Researcher: Which surface of the target does this antibody Fv cover?

Modeller: It covers a mostly helical face of an anti-sigma factor antagonist from a Nitrospinota bacterium, where hydrophobic side chains lie among polar and charged ones. All structures and binding effects here are predictions, not experimental measurements.

Researcher: The target sequence is: MSSSKKARDTLTPLFQANNKAIIVDLSGVSCIDSSGIATLVEGLQWSHSSQNKFRLVSLTPGVKDVFEIARLLTVFEVFDTKEEALVN

The starting Fv, numbered sequentially along each chain, is: VH: EVQLVESGGGLVQPGGSLRLSCAASGYTISDDAVHWVRQAPGKGLEWVGMIDPKDGITRFNPNFKDRFTISADTSKNTAYLQMNSLRAEDTAVYYCATSTYFLSPLEYWGQGTLVTVSS VL: DIQMTQSPSSLSASVGDRVTITCKSSQSVYDSEFSINYLAWYQQKPGKAPKLLIYWGFLPDSGVPSRFSGSGSGTDFTLTISSLQPEDFATYYCQQSLSTPWTFGQGTKVEIK

Here is the predicted structure of the unmutated complex.
Amino acid sequence: MSSSKKARDTLTPLFQANNKAIIVDLSGVSCIDSSGIATLVEGLQWSHSSQNKFRLVSLTPGVKDVFEIARLLTVFEVFDTKEEALVN
Amino acid sequence: EVQLVESGGGLVQPGGSLRLSCAASGYTISDDAVHWVRQAPGKGLEWVGMIDPKDGITRFNPNFKDRFTISADTSKNTAYLQMNSLRAEDTAVYYCATSTYFLSPLEYWGQGTLVTVSS
Amino acid sequence: DIQMTQSPSSLSASVGDRVTITCKSSQSVYDSEFSINYLAWYQQKPGKAPKLLIYWGFLPDSGVPSRFSGSGSGTDFTLTISSLQPEDFATYYCQQSLSTPWTFGQGTKVEIK
Repeated sequence: MSSSKKARDTLTPLFQANNKAIIVDLSGVSCIDSSGIATLVEGLQWSHSSQNKFRLVSLTPGVKDVFEIARLLTVFEVFDTKEEALVN
Repeated sequence: EVQLVESGGGLVQPGGSLRLSCAASGYTISDDAVHWVRQAPGKGLEWVGMIDPKDGITRFNPNFKDRFTISADTSKNTAYLQMNSLRAEDTAVYYCATSTYFLSPLEYWGQGTLVTVSS
Repeated sequence: DIQMTQSPSSLSASVGDRVTITCKSSQSVYDSEFSINYLAWYQQKPGKAPKLLIYWGFLPDSGVPSRFSGSGSGTDFTLTISSLQPEDFATYYCQQSLSTPWTFGQGTKVEIK
């Protein structure tokens, strides 16, 4: 199942809302493609331009593998759990 | 700690050859592309070319394609720049640097090695 | 080939000034597949290797002071130093990595009065 399209569809409306933080739960995402990565990069751009938080939680092994190859683990704020992402 | 150390620079006569080495530590060079960038005295930066050590594919600035080659020895964690038919205008500090193909910034740089081409 | 043009070629400024350097590319460096501008900024001090400051046009590298920021998209990019410090005397380069050959701007030399 392509989970990257689902992640993009979930995130796009949130960027347009006036939120102070977006925490993205990726536990249901088994793989991610270039369009999914692009959506996450747009969230990072939103975070930087708005000085609000954009955080990822619960990366699956498949997503972690992609992130490691592309060197994205150091680009995003990544946490194991939502609770960890909220206290920071 | 990621480190890149260039070596092999020195004085060479026009028409001569020189091989530069870029020894990497703190990471495995097969994970990232290795680039060569040069800087002539008082001038700006010029990209020479790159190698992806995983598959051995190289890319060159067309200005150097026929005279320079780039190779890597993953067992030694080292990349090489072979320079042939050297000219006075090749006088420069030569840096090696790394990037991932996807992210493309030159994040880690060596200290540079000076190549002087003079009679 | 994508040509990179920086402006100005040099400038003099006082400690505490806001400094702005622009970089224009002859073609867009935006990759719509990943939503990334393949544009980086480097600082180079005399006798030293270049140091990465900003990548993707806006994202600071680890350990880069917060006074450095990047903005822009497509063909037009800006590096801003919000309050110039004595250690910021250097030459700054933009660089595109969308396509080979990778190319640098000609550099902007920042001198502190």

What does F to H at position 58 of VL do?

Modeller: VL F58, in CDR-L2, rests against target Q45 and H48. The swap is computed to be unfavorable. The variant has no reliable pose, so I can only infer that a smaller, more polar ring fits less well.

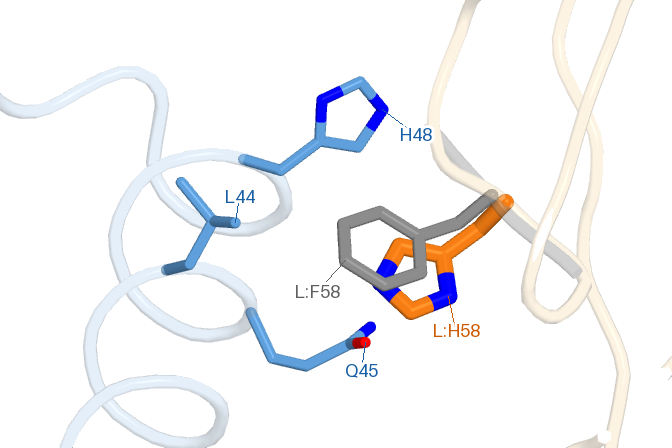
VL F to H at position 58, overlaid on the parent pose, with the old side chain gray, the new one orange, and target L44, Q45 and H48 blue. These views use one predicted model apiece and draw its polar contacts as dashes; the text counts only contacts that most of the models share.

Researcher: What about F to L at position 102 with L to F at position 103, both in VH?

Modeller: In CDR-H3, F102 touches target I37, A70 and L72, and L103 touches target R71. The pair is predicted to be neutral, so the parent sequence stays. L102 has no stable contact, but F103 meets target A70 and VL Y55 settles against target V75, which may compensate.

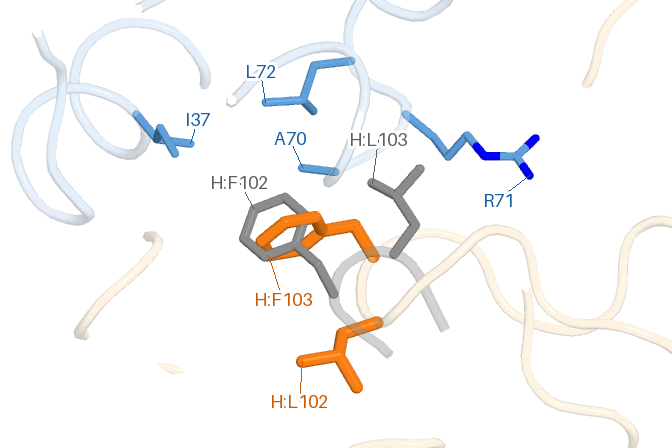
VH F to L at position 102 and L to F at position 103, with target I37, A70, R71 and L72.

Researcher: And S to D at position 35 of VL?

Modeller: This CDR-L1 serine sits against target A38 and E42, hydrogen-bonding to the glutamate. The predicted effect is strongly negative. No dependable pose emerges, but aspartate would probably repel E42.

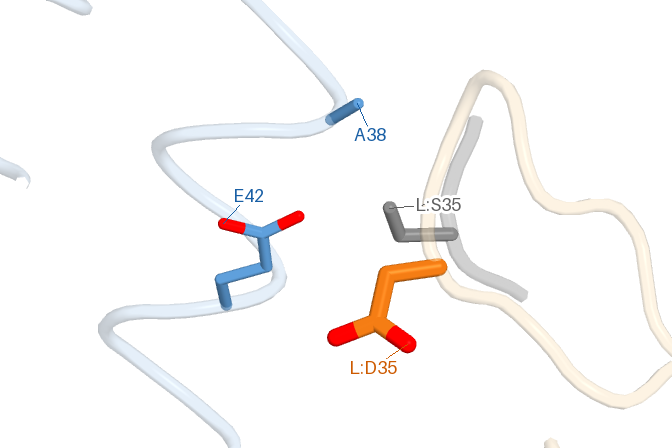
VL S to D at position 35, overlaid on the parent pose, with target A38 and E42.

Researcher: Suppose S to N at position 99 of VH accompanies F to W at position 58 of VL.

Modeller: VH S99, in CDR-H3, has no lasting target contact, while VL F58 touches target Q45 and H48. This variant is predicted to be deleterious, and its placement is uncertain. Tryptophan may be too bulky, though either swap could be responsible.

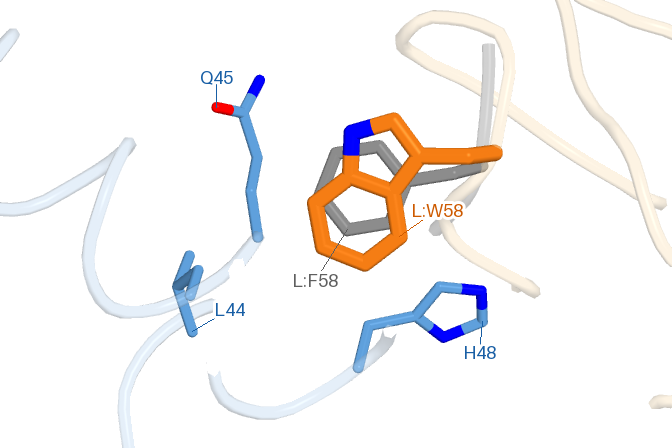
VL F to W at position 58, with target L44, Q45 and H48.

Researcher: How does W to F at position 56 of VL fare?

Modeller: This CDR-L2 tryptophan lies across target V41, L72 and V75. The swap is computed to be strongly unfavorable. Without a trustworthy pose, my inference is that the smaller ring covers this hydrophobic patch poorly.

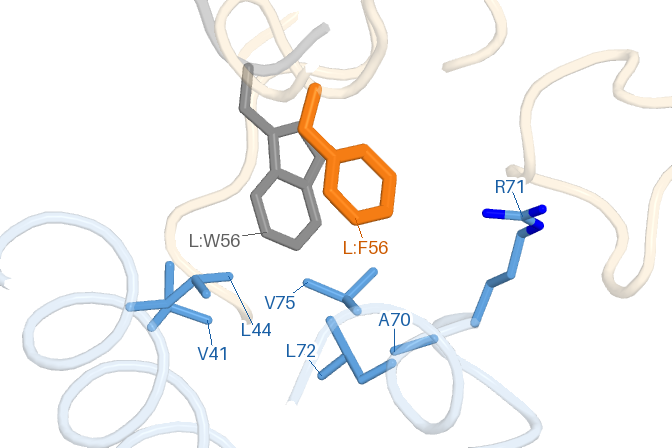
VL W to F at position 56, with target V41, L44, A70, R71, L72 and V75.

Researcher: What about F to S at position 58 of VL?

Modeller: That replaces the ring lying against target Q45 and H48. The predicted effect is negative. The new contacts are unresolved, but serine is probably too small to cover the same surface.

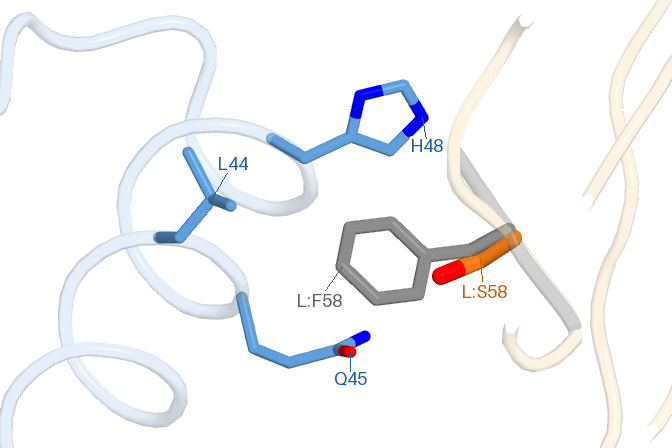
VL F to S at position 58, overlaid on the parent pose, with target L44, Q45 and H48.

Researcher: And Y to P at position 101 of VH?

Modeller: This CDR-H3 tyrosine has no consistent contact with the target. The swap is predicted to be strongly beneficial, and the variant becomes the parent sequence. Proline has no such contact either, so contacts do not explain the gain. Its restricted backbone may hold the loop in a suitable shape.

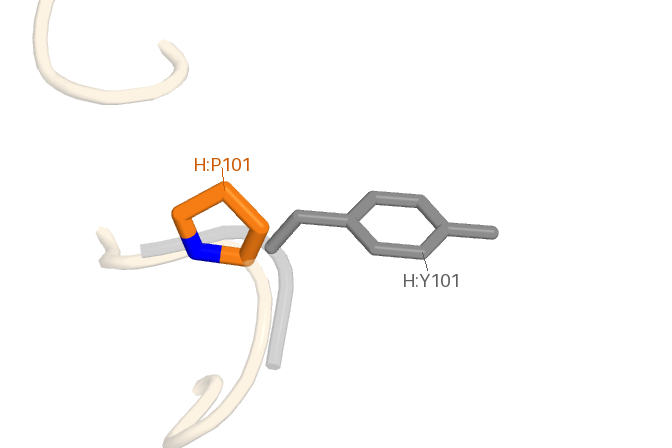
VH Y to P at position 101, with no target residue near enough to draw.

Researcher: On that background, what about Y to W at position 55 and L to Q at position 59, both in VL?

Modeller: Framework Y55 only grazes target T74 and V75, and L59, in CDR-L2, leans on target L44. The pair is computed to be unfavorable. W55 rests on target V75, Q59 hydrogen-bonds to target H48, and VL W56 picks up target L72. These additions may not repay the lost hydrophobic contact with L44, but the swaps cannot be judged separately.

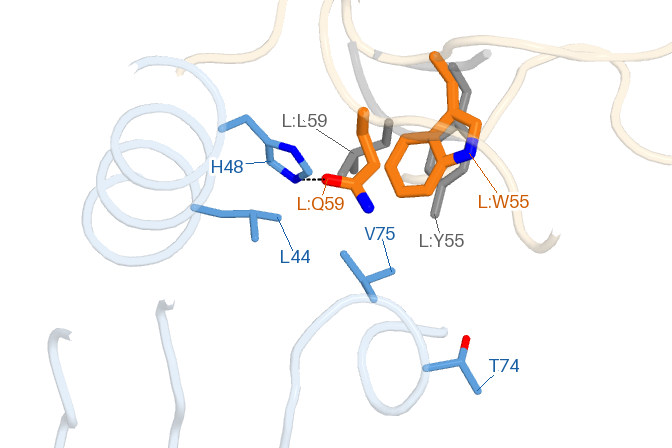
VL Y to W at position 55 and L to Q at position 59, with target L44, H48, T74 and V75.

Researcher: What does F to L at position 102 of VH do alone?

Modeller: In the current parent sequence, VH F102 touches target A70 and L72. The swap is predicted to be neutral and is not kept. Leucine still reaches L72, suggesting that a smaller hydrophobic side chain can serve here.

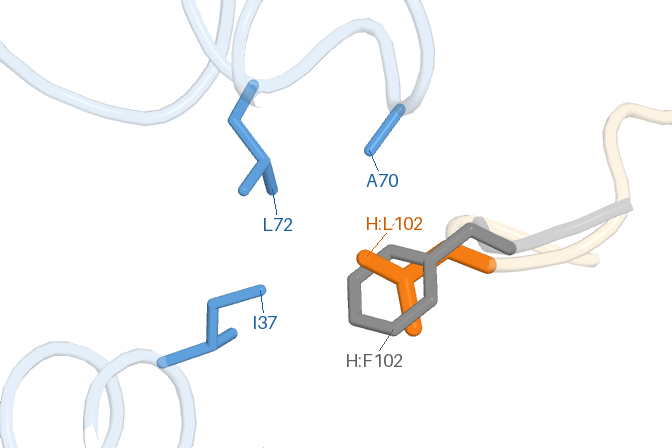
VH F to L at position 102, with target I37, A70 and L72.

Researcher: Consider I to L at position 36 with W to M at position 56, both in VL.

Modeller: I36, in CDR-L1, contacts target V41, and W56 covers target V41 and V75. The predicted effect is strongly negative, with no well-defined pose. Both swaps alter the shapes meeting V41. The result fits a preference for tryptophan at 56, although the leucine may also contribute.

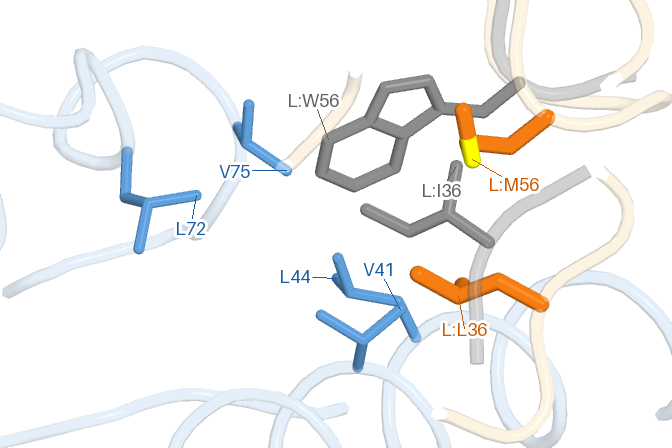
VL I to L at position 36 and W to M at position 56, with target V41, L44, L72 and V75.

Researcher: And F to D at position 102 of VH?

Modeller: The ring there sits on target A70 and L72. This swap is predicted to be deleterious. Aspartate makes no persistent contact, probably because a charged group is poorly suited to those nonpolar side chains.

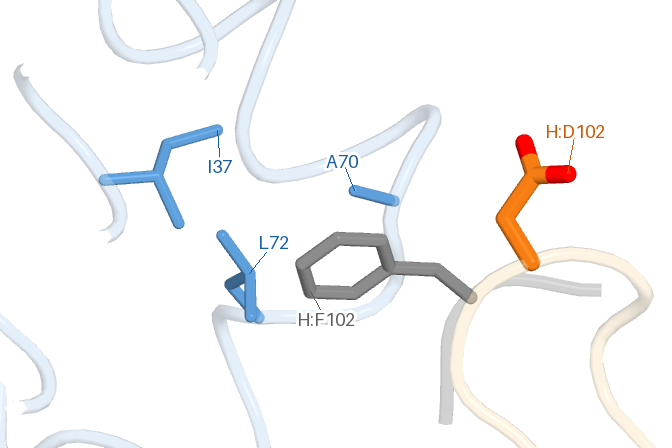
VH F to D at position 102, with target I37, A70 and L72.

Researcher: What about F to Y at position 102 of VH with F to R at position 58 of VL?

Modeller: VH F102 meets target A70 and L72, while VL F58 now spans target L44, Q45 and H48. The variant is computed to be strongly unfavorable and cannot be placed with confidence. Both swaps add polarity where a phenyl ring fits, which may be the cost, but their shares are unknown.

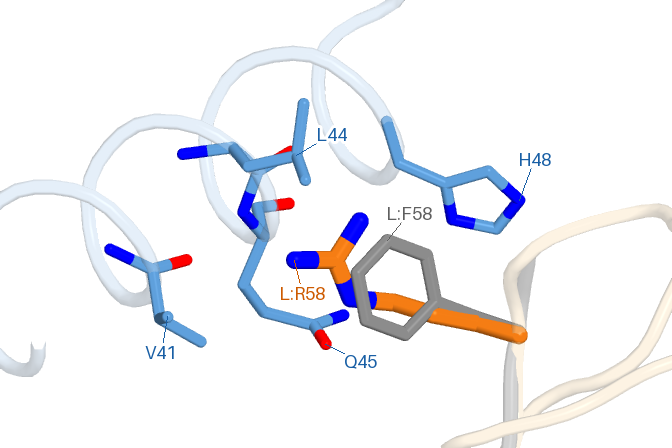
VL F to R at position 58, overlaid on the parent pose, with target V41, L44, Q45 and H48.

Researcher: How do S to R at position 35 and Y to T at position 55 behave together in VL?

Modeller: VL S35 touches target A38 and E42, hydrogen-bonding to the latter, and Y55 brushes target T74 and V75. The pair is predicted to be strongly deleterious. Yet R35 keeps both neighbors, forms a salt bridge with E42 and hydrogen-bonds to target T39. T55 has no stable contact. Target I37 trades VL F34 for VH F102, and VL L59 reaches target V75. These contacts do not readily explain the loss, and a new salt bridge evidently guarantees no predicted gain.

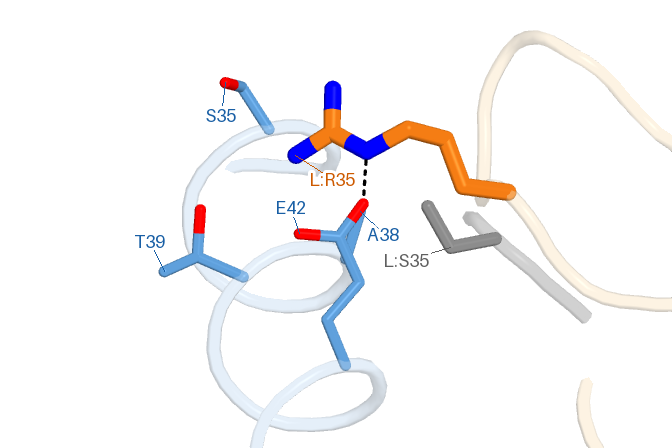
VL S to R at position 35, with target S35, A38, T39 and E42.

Researcher: What about T to S at position 100 and F to K at position 102, both in VH?

Modeller: T100, in CDR-H3, lies against target R71, and F102 against target A70 and L72. The predicted effect is strongly negative. Serine retains R71, whereas lysine finds no regular partner. As with aspartate, charge at 102 is a plausible cause, though the serine's role is not isolated.

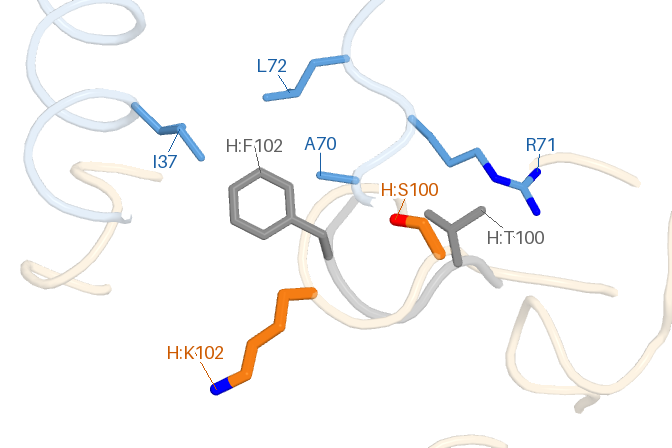
VH T to S at position 100 and F to K at position 102, with target I37, A70, R71 and L72.

Researcher: And F to L at position 58 of VL?

Modeller: The phenylalanine covers target L44, Q45 and H48. The swap is computed to be strongly unfavorable, leaving no reliable pose. Taken with the other variants here, this suggests that the phenyl ring's size and flat shape matter as well as its hydrophobicity.

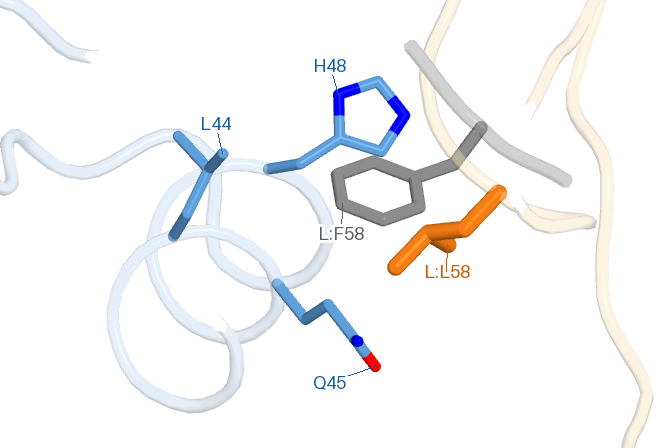
VL F to L at position 58, with target L44, Q45 and H48.

Researcher: What about T to A at position 100 of VH with F to Y at position 34 of VL?

Modeller: VH T100 touches target R71, and VL F34, in CDR-L1, touches target S34 and I37. The predicted effect is positive, and both swaps enter the parent sequence. The new residues keep those contacts, and VH D31 gains a backbone hydrogen bond with R71. Alanine may leave more room around the arginine, or tyrosine's hydroxyl may suit the partly polar surface, but neither can be credited alone.

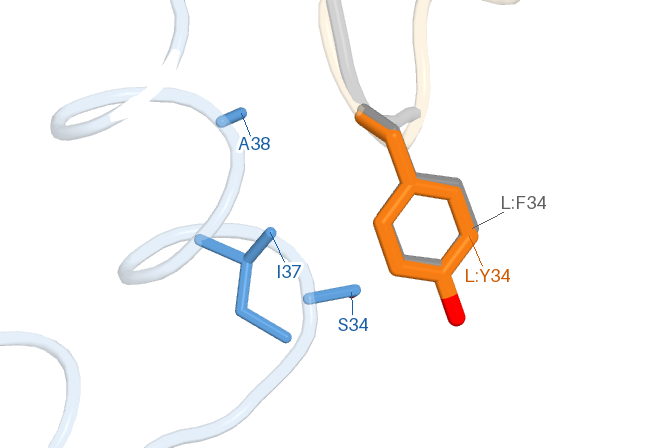
VL F to Y at position 34, with target S34, I37 and A38.

Researcher: And S to R at position 104 of VH?

Modeller: This CDR-H3 serine has no sustained target contact. The swap is computed to be favorable and is kept. Arginine also lacks a regular target partner, so contacts leave the gain unexplained. An effect on loop shape or longer-range electrostatics is possible.

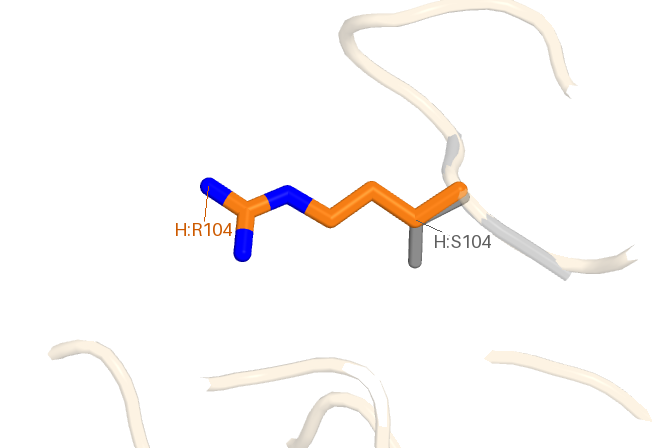
VH S to R at position 104, with no target residue near enough to draw.

Researcher: Which design is best overall?

Modeller: The one carrying VH A100, P101 and R104 with VL Y34. Against the start, their combined predicted effect is strongly positive, and the interface is modelled with confidence.

Its sequence is: VH: EVQLVESGGGLVQPGGSLRLSCAASGYTISDDAVHWVRQAPGKGLEWVGMIDPKDGITRFNPNFKDRFTISADTSKNTAYLQMNSLRAEDTAVYYCATSAPFLRPLEYWGQGTLVTVSS VL: DIQMTQSPSSLSASVGDRVTITCKSSQSVYDSEYSINYLAWYQQKPGKAPKLLIYWGFLPDSGVPSRFSGSGSGTDFTLTISSLQPEDFATYYCQQSLSTPWTFGQGTKVEIK

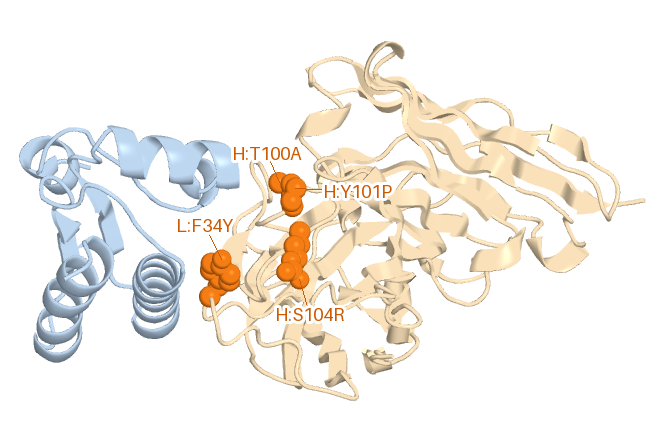
The final complex, with the target pale blue, the binder pale orange, and side chains that differ from the start as orange spheres.

Researcher: What does this target want from a binder?

Modeller: The predictions favor closely fitted hydrophobic cover on its helices: VL W56 on target V41 and V75, VL F58 on target L44, Q45 and H48, VL I36 on target V41, and VL Y55 on target V75. VH 102 accepts phenylalanine or leucine near target L72.

Around that core, they favor VL S35 hydrogen-bonding to target E42 and an aromatic residue at VL 34 over target S34 and I37. VL E33, never varied, hydrogen-bonds to target S34. Target R71 lies against VH A100 and L103 and forms a salt bridge with VH D32, also never varied. Proline at VH 101 and arginine at VH 104 improve predicted binding without steady contacts of their own.

The predictions argue against replacing VL W56 or F58, placing an acid beside target E42, or putting a charge at VH 102.